Student: How can a nanobody grip a site that mixes exposed strands, greasy patches and acidic side chains? The target is a RelE family toxin from Cytophagales.

Target: MDSGIEPKHYTVQFDETALSDLKSLPKQAQAQILKAAKKLVQLARPSGSRQLKGYEKLYRLRTGDYRIIYAIENDILTVLIVAIGDRKQVYEDLSRRINR

Starting nanobody: QVQLVESGGGLAKPGGSLRLSCVATGTILRLQRQGWYRQAPGKDRELVAEIRWRFITDYADSVKGRFTISRDDAKNAVYLQMSDLKSEDTAVYYCNIRSREFVAGSVEDHDYWGQGTRVTVSS

Here is the predicted structure of the unmutated complex.
């Protein structure tokens, strides 16, 4: 596996509940979030991404007032988006959905 | 080309057990949603159990405590362990795999079904 700088393309998938989160938002917010998610196709940890404390292998990507919570599976070059929402709601939703 | 092959159905007595298996080829299950559905004669297909990577596992109320869904990543397979079987569990059981992939700026739905495996529970 090549290191560092080479272009890798990730398959980006939405969990069913994350897609529901997205669809519950205004159309402009949906477009903003999809544009941010496009960064994950090219780089699984782009600028604005941080690993979450308290969860193994979960990351959040920030776009304006919204957060995209996602997992990375590097051996199959896949990102799974698991929650989407504003700063407060997204972490409350995550705690109800995912085993730590 | 994605293929799902169910097995493990058959005849059971009330109180008995069966283990259903679904092996996938042409896709990798690990991050996809897997579910077991069933359809009894004259009824609509209903969700029995679903498993998603690291999410809380979900079950129909009628099977809670009796059925367990699990996944084996190495075998690319999903299972339904059925215990304390009842006559109302008689149905054709279907394996389902679903994923929603972000392609060219939009989300595409991928939905695959097996052919089904029959479970009959009778005294």

Tutor: It has to cover hydrophobic surface while giving polar groups partners in place of water. Every structure and binding outcome here is computed, not measured. Numbering is sequential along each chain, not by an antibody scheme. Mutated residues are the binder's, and the partners they touch are the target's.

Student: Take leucine in place of Phe102 in CDR3, which pairs backbones with Val12 and contacts Val12, Phe14, Leu34, Lys38 and Val41. Is that a stronger binder?

Tutor: Yes, stronger in the prediction, and it becomes the baseline. Leucine keeps the pairing and rests against Val12, Ala37 and Lys38. Its shape may suit this hydrophobic patch better.

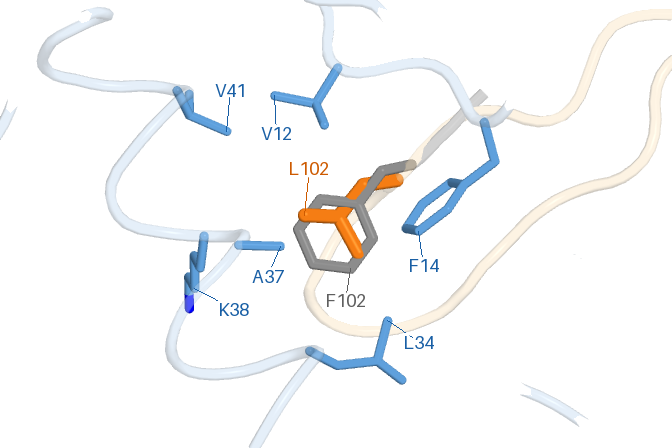
Leucine replacing Phe102 near target Val12, Ala37 and Lys38, with the old side chain gray, the new orange and target residues blue. These views use one predicted model apiece and draw its polar contacts as dashes; only those that persist from model to model count as bonds in the text.

Student: What does histidine in place of Arg33, CDR1's salt bridge to Glu16, do to binding?

Tutor: It weakens predicted binding. Histidine, shorter and mostly neutral, hardly reaches Glu16, so the lost charge pairing probably matters here.

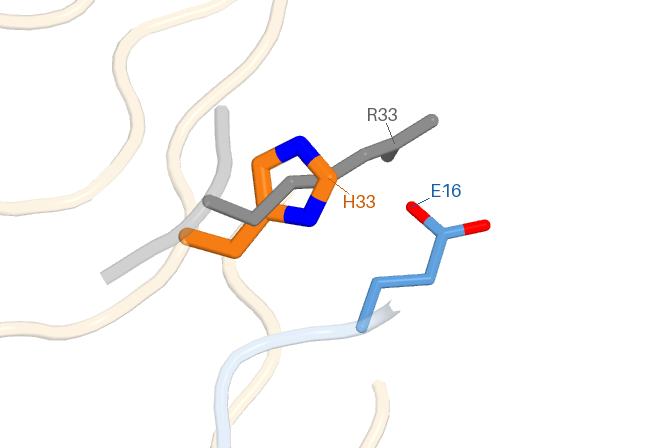
Histidine replacing Arg33 near target Glu16.

Student: Consider lysine in place of Arg30, tyrosine of Arg54, asparagine of Arg100 and valine of Leu102. The arginines respectively bridge Glu73 and Asp75, bond to Glu56's backbone, and meet Phe14 and Leu19. Is affinity gained or lost?

Tutor: Predicted affinity falls sharply. Those bridges, the Glu56 bond and the Leu19 contact disappear, and valine misses Ala37 and Lys38. No single mutation can be blamed.

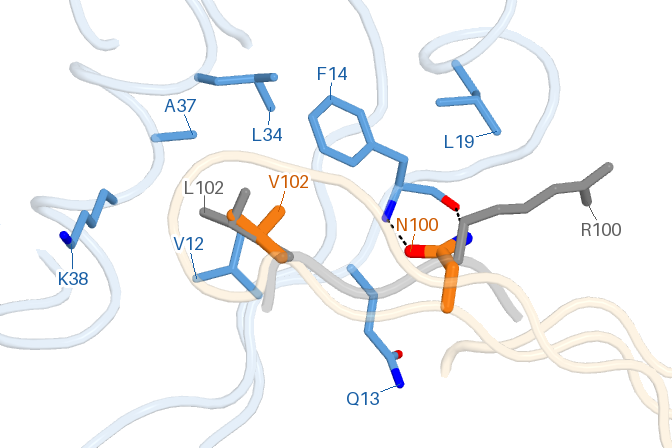
Valine replacing Leu102 and asparagine replacing Arg100, near target Val12, Gln13 and Phe14.

Student: Leu31 in CDR1 lies against Glu73, Ile76, Thr78 and Leu80. Is the design with lysine in its place stronger?

Tutor: No, it is modelled as weaker. Lysine only grazes Gln13, and binder Arg30 loses Asp75. A charge probably sits poorly on this strand surface.

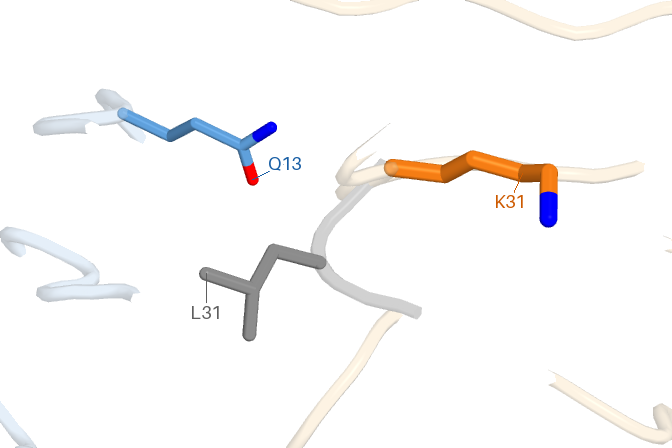
Lysine replacing Leu31 near target Gln13, with the old binder laid onto the new pose.

Student: What does tyrosine in place of Leu31 do?

Tutor: It weakens computed binding. Of leucine's partners, only Leu80 remains. The ring or its hydroxyl may be hard to accommodate.

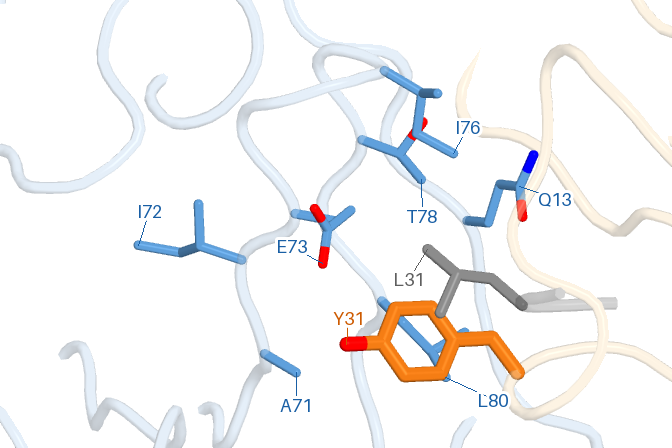
Tyrosine replacing Leu31 near target Glu73, Thr78 and Leu80.

Student: Trp53 in CDR2 covers Asp15, Leu58, Leu80, Val82 and Ile98. Does lysine in its place gain or lose affinity?

Tutor: It loses predicted affinity. Lysine bonds to Arg97's backbone but abandons that mostly hydrophobic patch, which likely needs a broad ring.

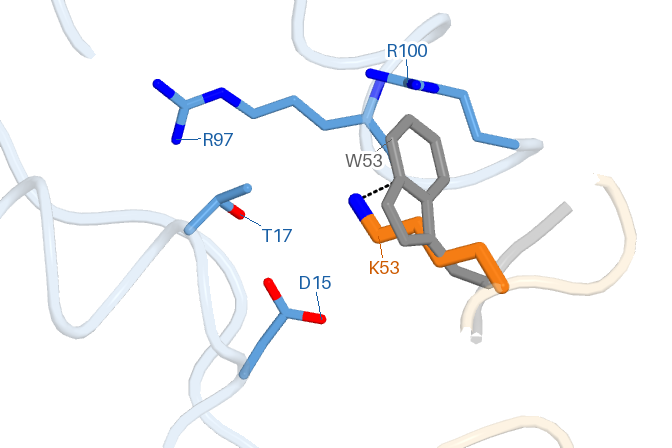
Lysine replacing Trp53 near target Asp15 and Arg97, with the old binder laid onto the new pose.

Student: Is tyrosine in place of Leu102, beside Val12, Ala37 and Lys38, stronger?

Tutor: No, the prediction is about equivalent, so leucine stays. Tyrosine keeps the backbone pairing and trades Ala37 for Leu34 and Val41. The contacts don't explain why it fares better than phenylalanine.

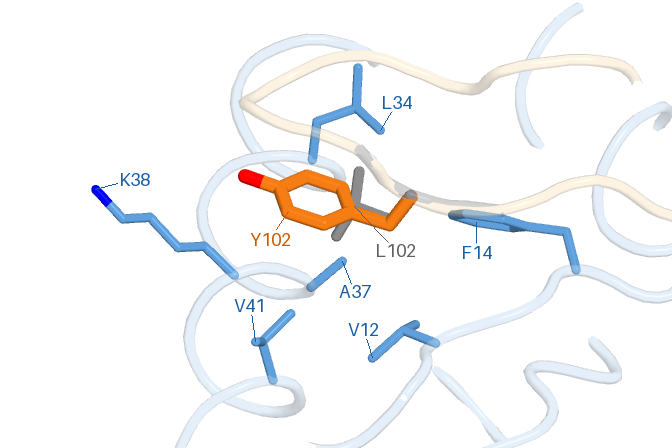
Tyrosine replacing Leu102 near target Val12, Leu34, Lys38 and Val41.

Student: What does lysine in place of that same leucine do?

Tutor: It greatly weakens predicted binding, and no reliable arrangement of the complex emerges. A positive charge among hydrophobic residues, beside target Lys38, is plausibly costly.

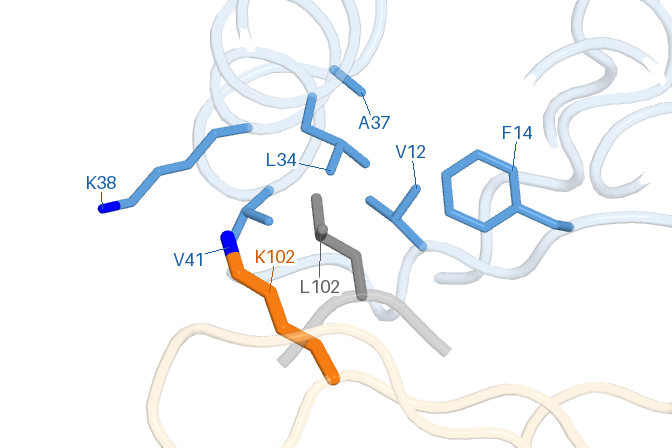
Lysine replacing Leu102 near target Val12 and Lys38, with the variant laid onto the earlier design's pose.

Student: Arg100 in CDR3 pairs backbones with Phe14 and touches Leu19. Does isoleucine in its place gain or lose affinity?

Tutor: It gains predicted affinity and becomes the baseline. Isoleucine keeps the pairing and nestles against Phe14, Glu16 and Leu19, while binder Arg98 gains a bridge to Glu16. A branched hydrophobic side chain probably suits this strand edge.

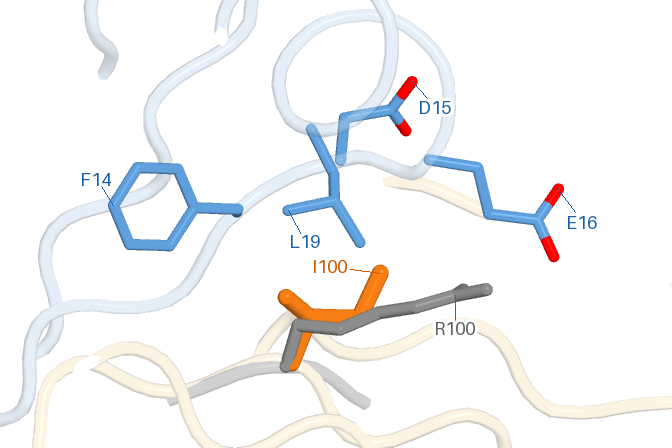
Isoleucine replacing Arg100 near target Phe14, Glu16 and Leu19.

Student: Arg30 in CDR1 now touches Thr11, Gln13 and Thr78, hydrogen bonding to Thr78 and Ile76's backbone. Is asparagine in its place stronger?

Tutor: No, weaker as modelled. Only the Gln13 contact survives, presumably because asparagine lacks the reach.

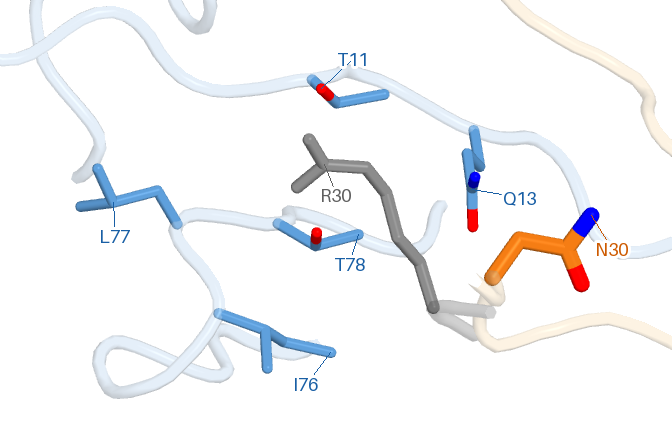
Asparagine replacing Arg30 near target Gln13, Ile76 and Thr78.

Student: Take proline in place of Ile28, phenylalanine of Leu31, threonine of Arg33 and leucine of Gly105. Ile28 and Gly105 make little contact, Leu31 lies on the strands, and Arg33 bridges Glu16. What happens to binding?

Tutor: Predicted binding strengthens, and the baseline takes all four. Pro28 meets Ile76, Leu105 meets Lys35 and Lys38, and Phe31 spreads across Ala71 to Glu73 and Thr78 to Leu80. Threonine gives up the Glu16 bridge, but binder Arg52 gains one, perhaps compensating. Added packing likely helps, though the credit can't be divided.

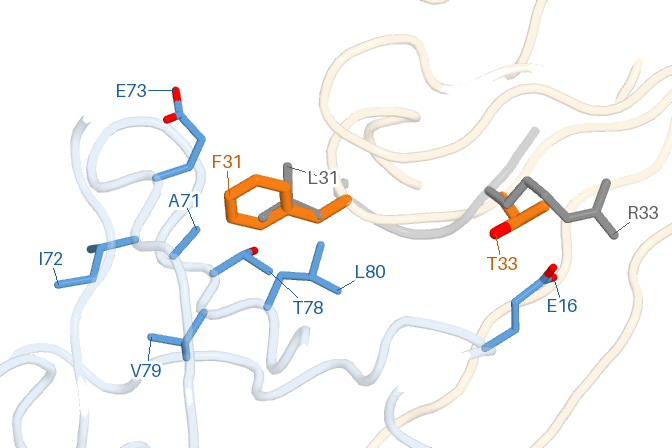
Phenylalanine replacing Leu31 and threonine replacing Arg33, near target Glu16, Ala71 and Leu80.

Student: Consider leucine in place of Ile56, isoleucine of Ser99, arginine of Ile100 and valine of Leu102. Ile56 skims Arg97 and Ile98, Ser99 bonds to Gln13, and the others pair with the strand edge. Is affinity gained or lost?

Tutor: Much is lost in the prediction. Position 99 loses its hydrogen bond and valine misses Ala37 and Lys38, although Arg100 bridges Glu16. Both backbone pairings persist, suggesting they aren't enough alone.

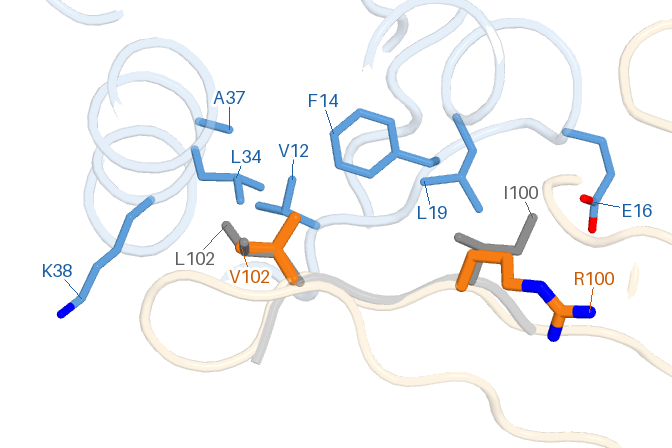
Arginine replacing Ile100 and valine replacing Leu102, near target Val12, Phe14 and Glu16.

Student: Suppose valine is in place of Pro28, tyrosine of Arg30, glycine of Arg54 and lysine of Arg98. Proline touches Ile76, and the arginines respectively hold Glu73 and Asp75, Glu56's backbone, and Glu16. Is that stronger?

Tutor: No, it is predicted to be far weaker. Those salt bridges and the backbone bond vanish, as does binder Arg52's bridge to Glu16. Leaving so many acids unpaired probably contributes.

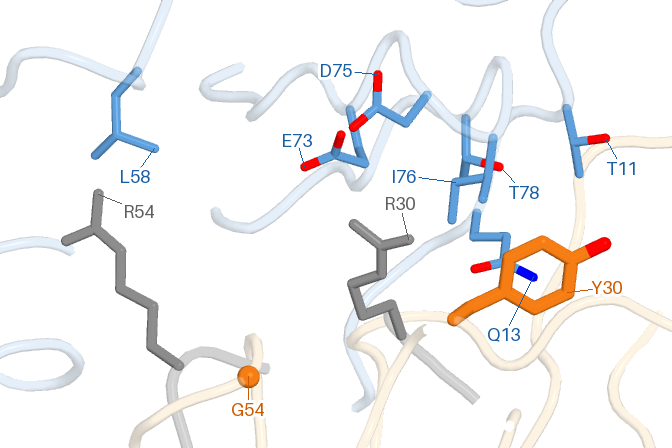
Tyrosine replacing Arg30 and glycine replacing Arg54, near target Leu58, Glu73, Asp75 and Ile76.

Student: Glu50 in CDR2 sits near the like-charged Glu16. What does asparagine in its place do?

Tutor: Nothing notable; predicted binding holds steady, and Glu50 stays. The like-charge pairing goes, but so does binder Arg52's bridge to Glu16, and the effects may cancel.

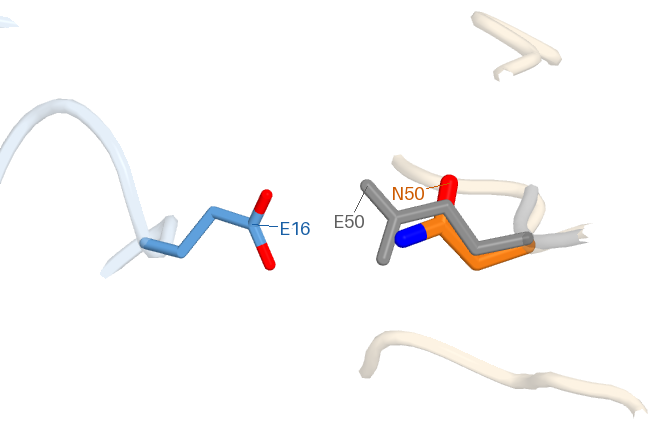
Asparagine replacing Glu50 near target Glu16.

Student: Does phenylalanine in place of Arg54, CDR2's link to Glu56's backbone, gain or lose affinity?

Tutor: It loses computed affinity. The ring reaches Ile98 but cannot donate that hydrogen bond, apparently a poor trade. Binder Ser99 also loses its bond to Gln13.

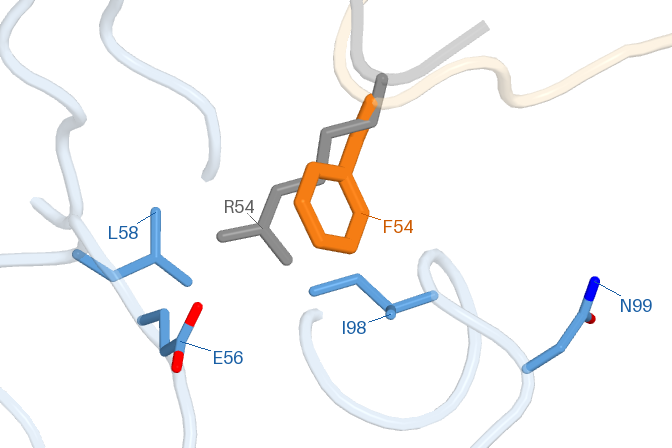
Phenylalanine replacing Arg54 near target Glu56 and Ile98.

Student: Take isoleucine in place of Phe31, leucine of both Arg98 and Glu101, and tyrosine of Leu102. The originals respectively cover the strands, bridge Glu16, bond to Gln13 and sit by Ala37. Is that stronger?

Tutor: No, weaker in the prediction. Tyrosine gains packing and bonds to the Leu34 and Lys38 backbones, but isoleucine covers less and the leucines forfeit their polar links. Tyrosine alone was about neutral earlier, so the others are likelier causes.

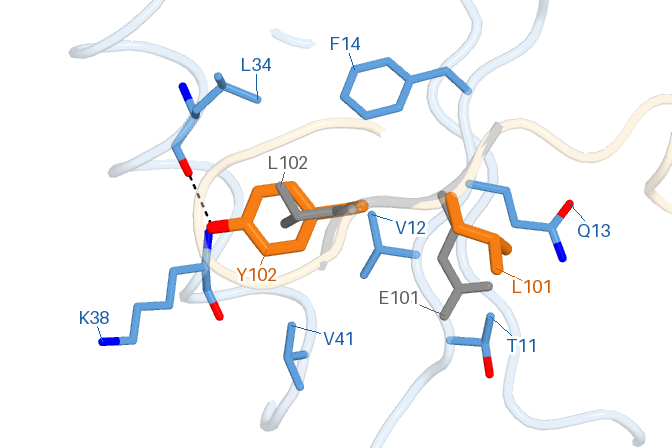
Tyrosine replacing Leu102 and leucine replacing Glu101, near target Gln13, Leu34 and Lys38.

Student: Consider glutamate in place of Pro28, alanine of Ser99, isoleucine of Glu101 and arginine of Leu102. Proline touches Ile76, Ser99 and Glu101 bond to Gln13, and leucine occupies its hydrophobic patch. What happens to binding?

Tutor: Predicted binding weakens greatly. Both Gln13 bonds go, and arginine keeps the backbone pairing but packs only against Phe14. This echoes lysine at 102, though the charge isn't isolated here.

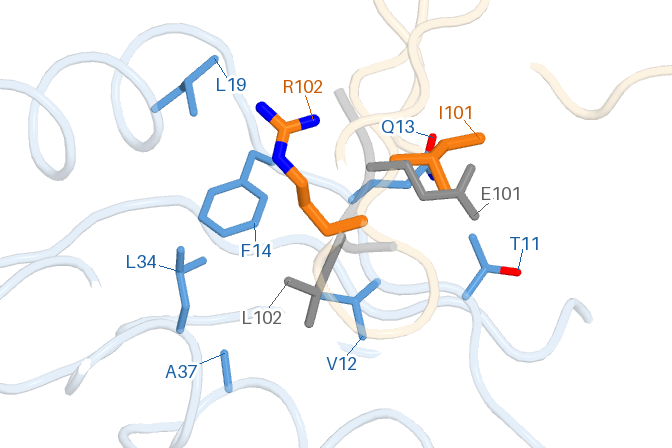
Arginine replacing Leu102 and isoleucine replacing Glu101, near target Val12, Gln13 and Phe14.

Student: Which design is best overall?

Tutor: The baseline carrying Pro28, Phe31, Thr33, Ile100, Leu102 and Leu105. Its modelled interface is confident, and it is predicted to bind far better than the start.

Best design: QVQLVESGGGLAKPGGSLRLSCVATGTPLRFQTQGWYRQAPGKDRELVAEIRWRFITDYADSVKGRFTISRDDAKNAVYLQMSDLKSEDTAVYYCNIRSIELVALSVEDHDYWGQGTRVTVSS

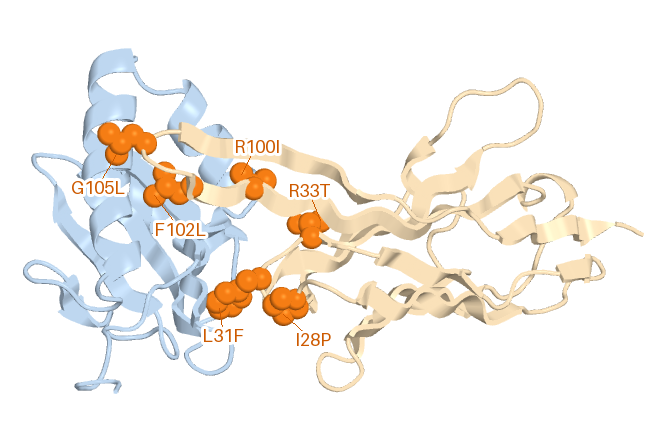
The whole final complex, with the target pale blue, the binder pale orange and side chains that differ from the start as orange spheres.

Student: So what does this target want from a binder?

Tutor: The predictions favor CDR3 pairing backbones with target Val12 and Phe14, with isoleucine at binder position 100 and leucine or tyrosine at 102. They favor hydrophobic cover around target Leu80 from Trp53 and from position 31, where phenylalanine arrived in a group of mutations. Arginines at 30, 52 and 98 pair with the target's acids, Arg54 bonds to its backbone, and Ser99 and Glu101 hold its Gln13. The predictions disfavor lysine at 31, 53 or 102, tyrosine at 31, asparagine at 30, phenylalanine at 54, and leaving target Glu16 without a positive partner.